# A nanobody against a bacterial association domain

The starting design was a nanobody, a single antibody domain with three binding loops called CDR1, CDR2 and CDR3, and it had no reliable predicted position on its target. That target was a calcium/calmodulin-dependent protein kinase II association-domain protein from the Terrabacteria group, possibly just one domain of it.

Target sequence: MEGEAELWNFLERHLRSIYEGDWATYEATTHEELSLYEWFVTPHRLDGLPFHRFMVEKNWATRGRAYRLDLLEKRLQRYGDVAIFSYTLLLTVEEEAGLRHRAVNESRVAVRFPEGWKVVHVHKSPAG

Starting nanobody: EVQLVESGGGLVQAGGSLRLSCVASGITLSDYAHAWYRQPPGNERDWVATIFGDFTMYADSVKGRFTVSRDNAKNTLYLQMNSLEPEDTATYYCWDGRKQIWGQGTLVTVSS

Every structure and binding change here came from a computer model's assessment of each variant's interface, not from measurement. Residues are numbered sequentially along each chain, not by an antibody scheme. Mutations were always in the nanobody, and each variant was built on and compared with the best design so far, the template.

## CDR3 and the target's arginines

We begin with G97→A and R98→E in CDR3, where neither old residue had dependable contacts. The pair was predicted to boost binding and became the template. A97 rested against the target's F40, while E98 formed a salt bridge with target R100 and a backbone hydrogen bond to R102. An acid probably suited these arginines better than another arginine did, despite the target's nearby E95, though the two mutations were not separated.

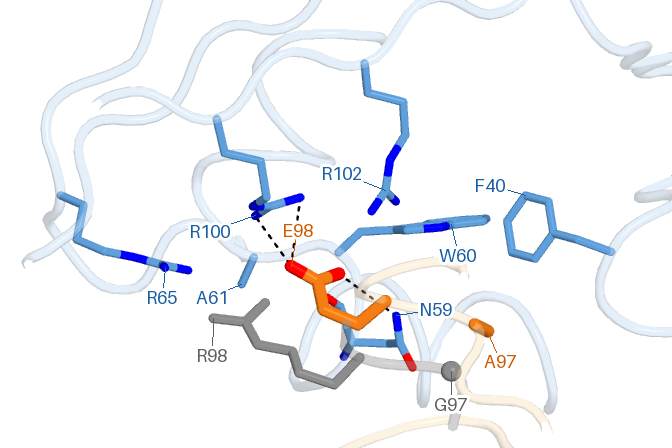
R98→E and G97→A near target F40, R100 and R102, with old side chains gray, new ones orange and target residues blue. Here and below, any dashes link polar atoms that lie close in one sampled model; only those that persist from model to model count as bonds in the text.

Next came S30→G and Y32→N in CDR1, with E98→R. S30 had grazed the target's F54, Y32 had leaned on N59, and E98 had paired with R100. The predicted effect was negative. N32 hydrogen-bonded to target N59, but R98 gave up the salt bridge and approached the positive R63, and the nanobody's D31 lost its bridge to K58. Poorer charge matching was a plausible cause.

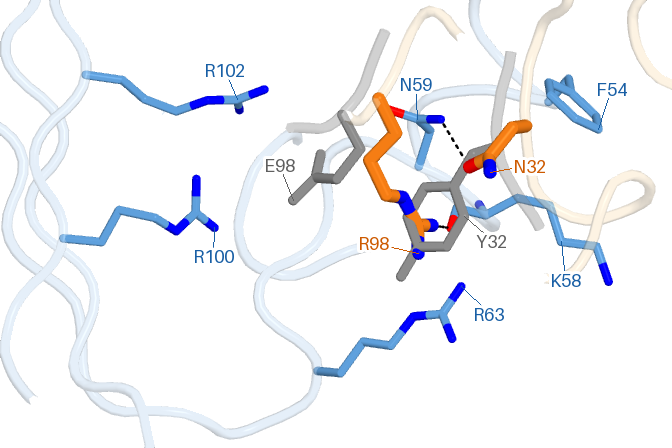
E98→R and Y32→N with target K58, N59, R63 and R100.

## The helical face and the loop at V41

A33→N in CDR1 came with F55→Y in CDR2. A33 had made a backbone hydrogen bond to the target's N59, and F55 had covered P50, both on the target's helical face. This variant was predicted to bind more weakly and could not be placed reliably. Both mutations added polar groups near a greasy surface, but there were no trustworthy contacts to test that explanation.

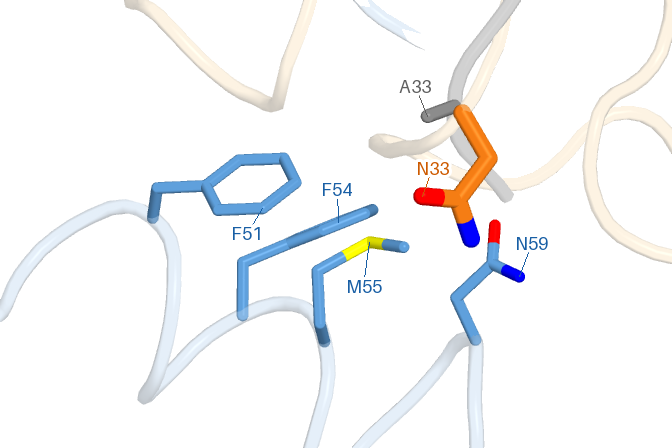
A33→N laid onto the template's pose, near target F51, F54, M55 and N59.

T50→V changed a CDR2 residue that lay against the target's V41 and hydrogen-bonded to its backbone. The swap was predicted to be harmless, with no clear gain, and the template stayed. V50 only brushed target V41 and T42, while the nanobody's Y32 shifted from N59 to W60 and R63. Valine is shaped like threonine without the hydroxyl, so that hydrogen bond appeared dispensable.

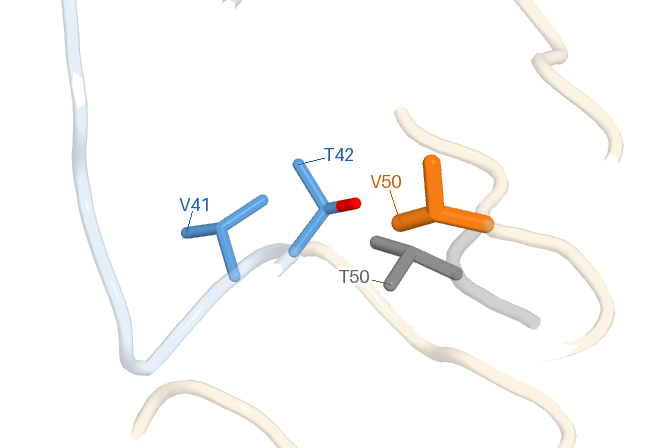
T50→V beside target V41 and T42.

Back in CDR1, D31→E was combined with A33→N. D31 had bridged the target's K58 and R63, and A33 had bonded to N59 through the backbone. Predicted binding fell sharply, and no dependable pose remained. The charge was preserved, so the longer acid or the bulkier residue at 33 may have fitted badly.

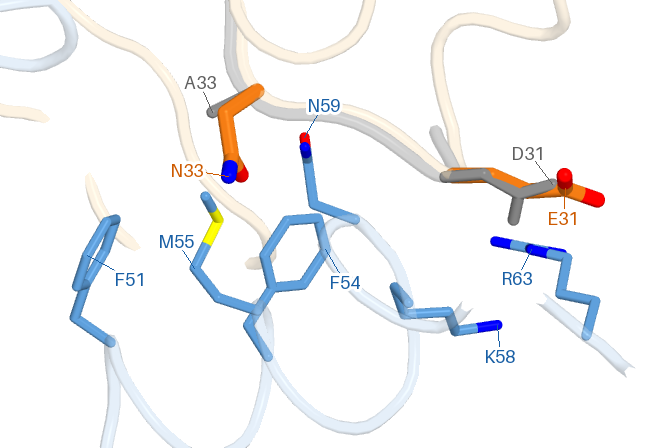
D31→E and A33→N laid onto the template's pose, near target M55, K58, N59 and R63.

Y32→N, G53→A and A97→G touched all three loops. The old residues had met the target's N59, F54 (faintly) and F40, respectively. The combination was predicted to be harmful, and its placement became uncertain. Removing a ring and a methyl group could have cost packing, but no single mutation could be blamed.

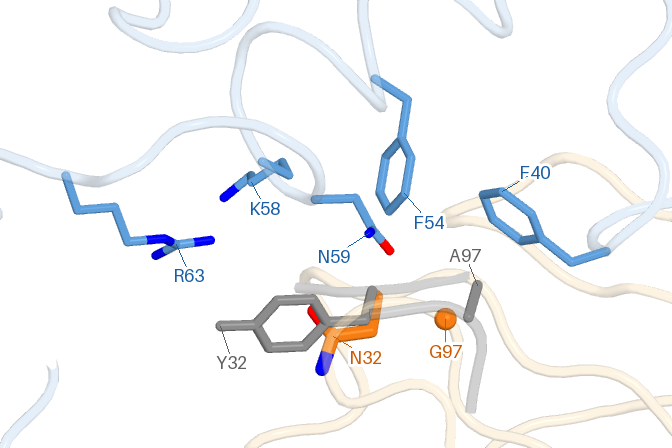
A97→G and Y32→N laid onto the template's pose, near target F40 and N59.

## CDR3 beside E95 and F40, and CDR1 beside the helices

S30→A, T50→V and K99→Y followed. S30 had skimmed the target's F54, and T50 had held V41. K99, in CDR3, had a salt bridge to target E95 but sat near the like charge of R100. This variant was predicted to bind much more tightly, and all three mutations entered the template.

Y99 hydrogen-bonded to target E95 and lay against R100, which the nanobody's E98 now also packed against. A30 still only skimmed F54, and V50 sat on V41. Tyrosine plausibly kept a partner for the acid while removing repulsion from the arginine. T50→V alone had been neutral, which pointed toward position 99 without isolating it.

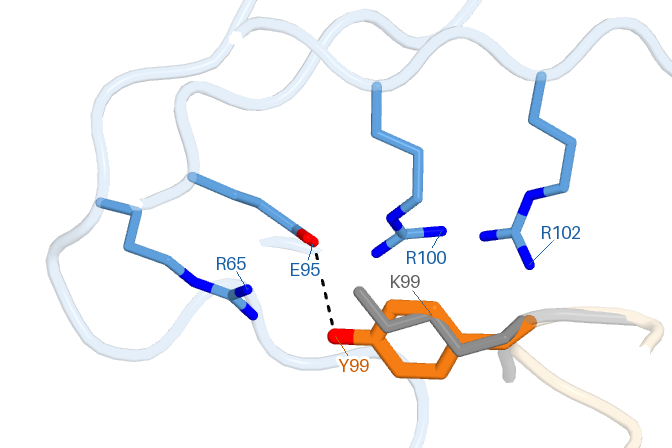
K99→Y among target R65, E95, R100 and R102.

A33→V enlarged a residue that now touched the target's M55 as well as bonding to N59. It was predicted to diminish binding. Valine reached more hydrophobic surface, on target V41, F54 and M55, but the nanobody's D31, Y32 and A33 lost contacts with N59, and its W47 lost a hydrogen bond to V41. The branched side chain seemed to wedge its neighbors out of place.

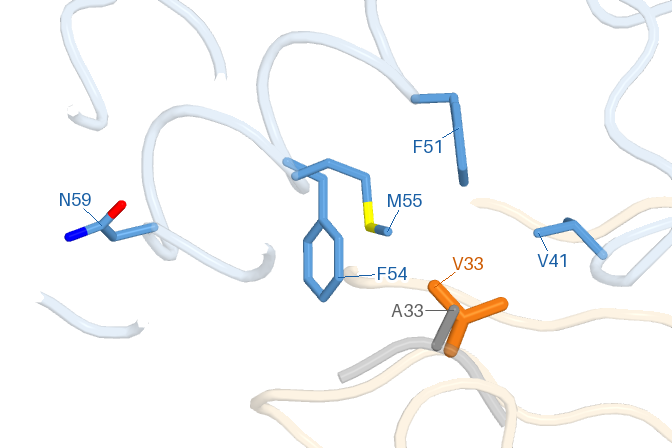
A33→V amid target V41, F54, M55 and N59.

E98→Q and Y99→V altered adjacent CDR3 residues. E98 had bridged the target's R100 and R102 and hydrogen-bonded to N59, while Y99 had engaged E95 and R100. The predicted effect was strongly negative. Q98 kept hydrogen bonds to target N59 and R102 but could form no salt bridges, and V99 hardly reached R100. Charge and ring were lost together, and both probably mattered.

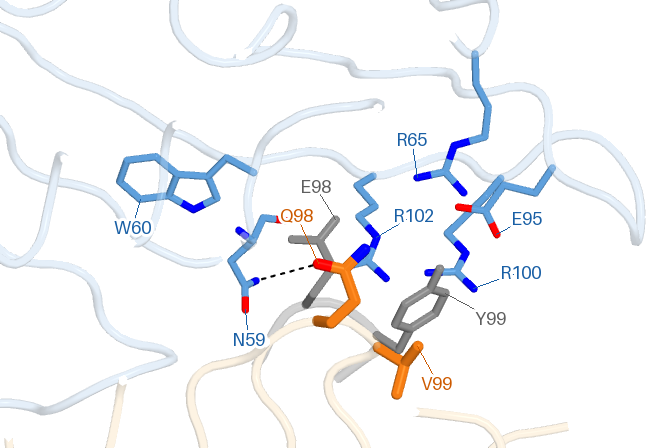
E98→Q and Y99→V with target N59, E95, R100 and R102.

W95→L replaced a CDR3 tryptophan that had hydrogen-bonded to the backbone of the target's F40. This mutation was predicted to be helpful and was carried forward. L95 packed against F40, and the nanobody's Q100 joined it there. The smaller hydrophobic side chain may have let the loop settle around the phenyl ring, outweighing the lost bond.

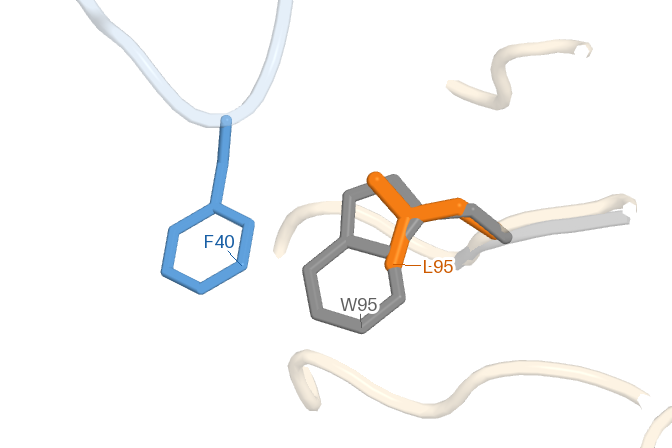
W95→L next to target F40.

## CDR1 and CDR2 along the helices

D31→R was paired with F55→V. D31 had salt bridges to the target's K58 and R63 and a backbone bond to N59, and F55 had rested on P50. Binding was predicted to be far weaker. R31 bonded to the backbone of target K58 but faced the like charge of R63, while V55 made no lasting contact. Reversing a charge and shortening a hydrophobic side chain probably each took a toll.

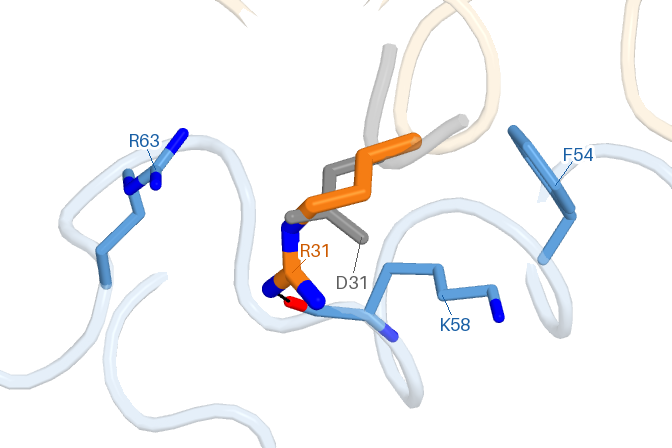
D31→R facing target F54, K58 and R63.

Then came A30→T, F52→T and F55→L. A30 had lightly touched the target's F54, F52 in CDR2 had lain on F51 and F54, and F55 on P50. These were predicted to diminish binding. T30 and T52 kept the same partners, and L55 moved to target F51. The contacts explained little, although the smaller CDR2 side chains presumably covered less of the hydrophobic helix.

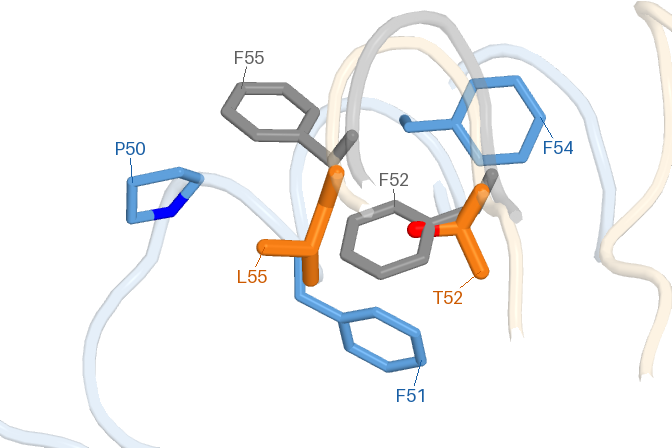
F52→T and F55→L over target P50, F51 and F54.

D31→N and F52→H changed the acid that bridged the target's K58 and R63 and the ring that met F51 and F54. The predicted effect was negative and large, leaving no reliable pose. Both replacements roughly preserved shape, which suggested that the charge at 31, the hydrophobicity at 52, or both were important.

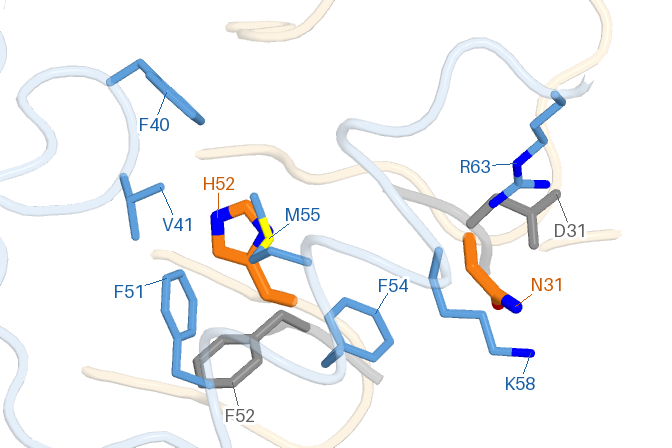
F52→H and D31→N laid onto the template's pose, near target F51, F54, K58 and R63.

## Position 99 and the surfaces around F40 and N59

Y99→E replaced the tyrosine that hydrogen-bonded to the target's E95 and lay against both E95 and R100. The variant was predicted to bind more weakly. E99 gained a salt bridge to target R100, but the nanobody's E98 lost its own, and its L95 and Q100 came off F40. The second acid apparently competed with the first and disturbed the loop.

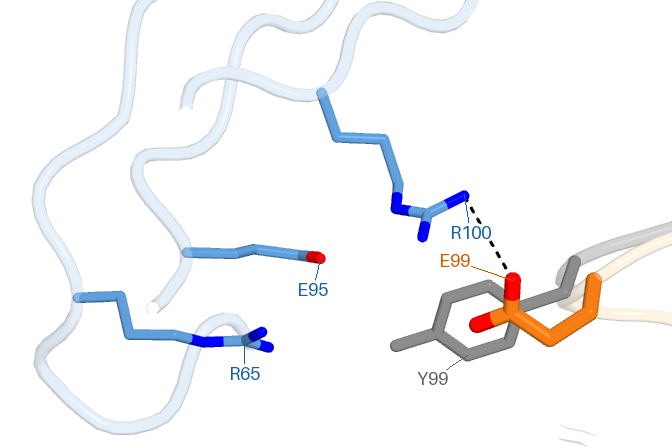
Y99→E beside target R65, E95 and R100.

Y99→W put a larger ring in place of that same tyrosine, with its hydrogen bond and packing. This was predicted to be harmful. W99 still lay against the target's E95 and R100 but made no hydrogen bond to E95, suggesting that tyrosine's hydroxyl contributed something a ring alone did not.

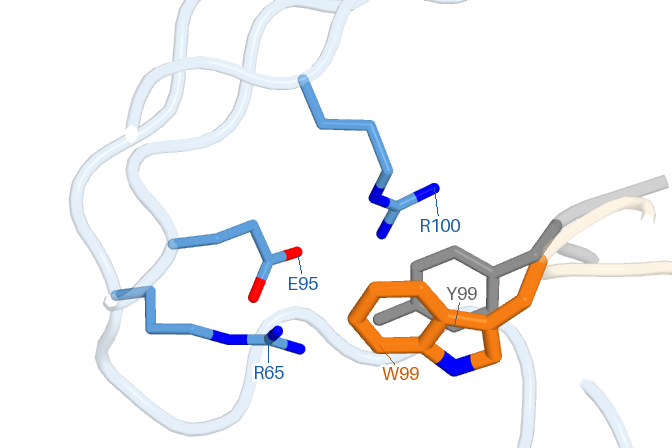
Y99→W beside target R65, E95 and R100.

A33→R, L95→G and Y99→R arrived together. A33 had contacted the target's M55 and N59, L95 had met F40, and Y99 had engaged E95 and R100. The set was predicted to diminish binding greatly. R33 reached target F40, V41, M55 and N59, but G95 and R99 had no stable partners, and the nanobody's D31 lost its bridge to R63. The long arginine's new contacts seemingly could not repay those losses.

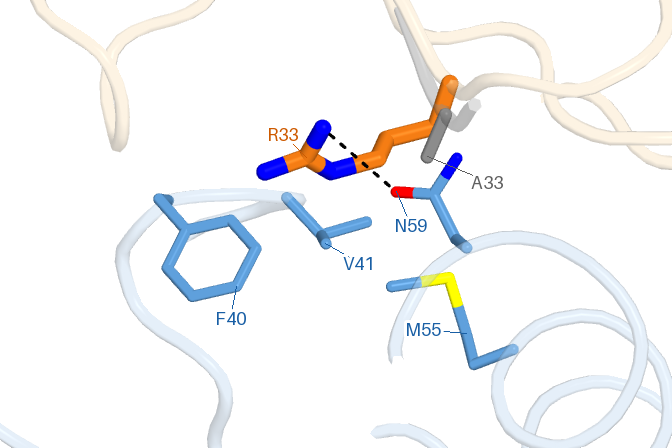
A33→R with target F40, V41, M55 and N59.

Another variant combined A33→S, A97→P and Y99→F. A33 and Y99 had the contacts just described, while A97 by now only brushed the target's F40, V41 and R102. Predicted binding dropped steeply. P97 packed against target F40 and V41, but S33 lost M55, and F99 kept R100 while losing E95. The missing hydroxyl fitted the tryptophan result, though proline may also have strained the loop.

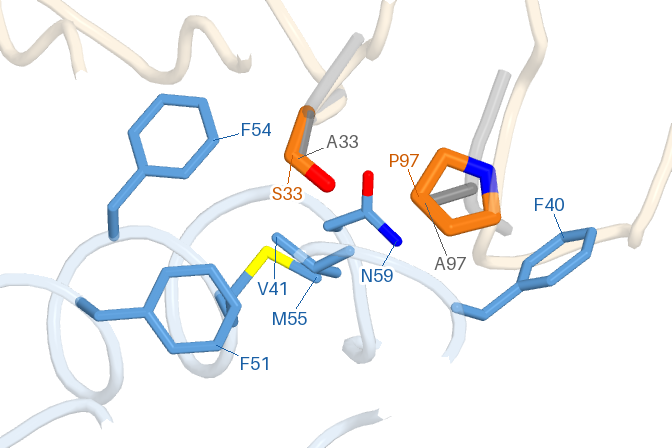
A33→S and A97→P near target F40, V41, M55 and N59.

Y32→L, G53→R and L95→A changed residues that had touched the target's N59, F54 (barely) and F40, respectively. The variant was predicted to bind far more weakly and had no settled position. An arginine may have been too large for the glycine's place, and alanine too short to reach F40, but no contacts could confirm either idea.

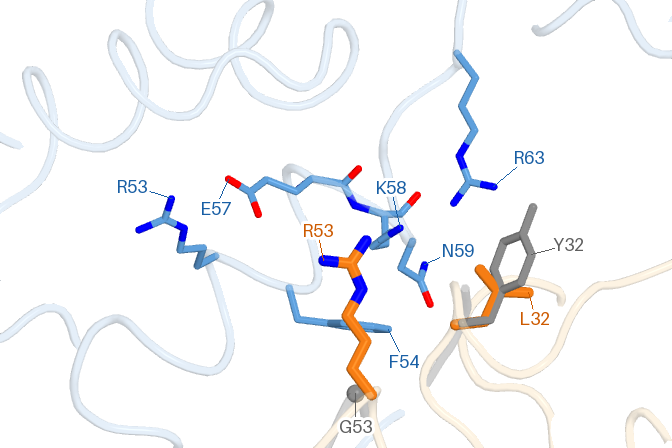
G53→R and Y32→L laid onto the template's pose, near target F54, K58 and N59.

## What this target wants from a binder

The best design overall was the template completed by W95→L, which also carried S30→A, T50→V, G97→A, R98→E and K99→Y. It had a confident modelled interface and was predicted to bind much more tightly than the start.

Its sequence: EVQLVESGGGLVQAGGSLRLSCVASGITLADYAHAWYRQPPGNERDWVAVIFGDFTMYADSVKGRFTVSRDNAKNTLYLQMNSLEPEDTATYYCLDAEYQIWGQGTLVTVSS

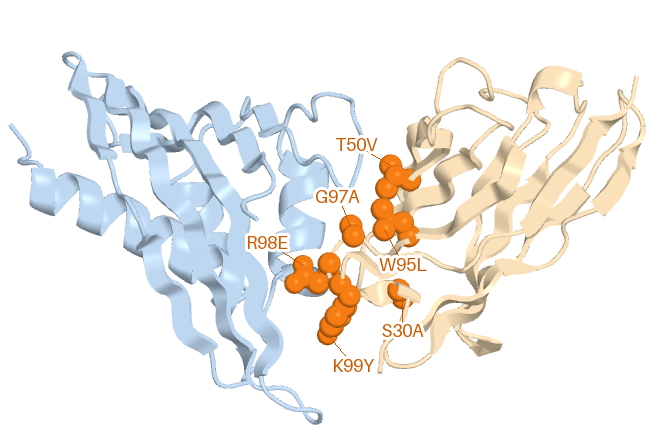
The whole final complex, with the target pale blue, the nanobody pale orange and side chains that differ from the start as orange spheres.

The predictions favored two well-placed acids on the nanobody: D31 against the target's K58 and R63, and E98 against R100 and R102. Beside the second they favored tyrosine at 99, offering a ring to target R100 and a hydroxyl to E95. Alanine suited position 33, where CDR1 ran close to the target's M55 and N59 and Y32 leaned on N59.

Hydrophobic packing carried much of the rest. The nanobody's F52 and F55 covered the target's helical P50, F51 and F54, its M57 met L46, and its L95 and Q100 met F40. Its V50 sat on target V41, where threonine had served about equally well, and its framework W47 lay along the loop from V41 to H44.

The predictions argued against extra bulk at nanobody position 33 and against tryptophan or a second acid at 99. With less certainty, since those mutations came in groups, they also disfavored neutralizing or reversing the acids at 31 and 98 and shrinking the CDR2 rings or making them polar. Above all, they favored side chains that fitted without displacing their neighbors' contacts.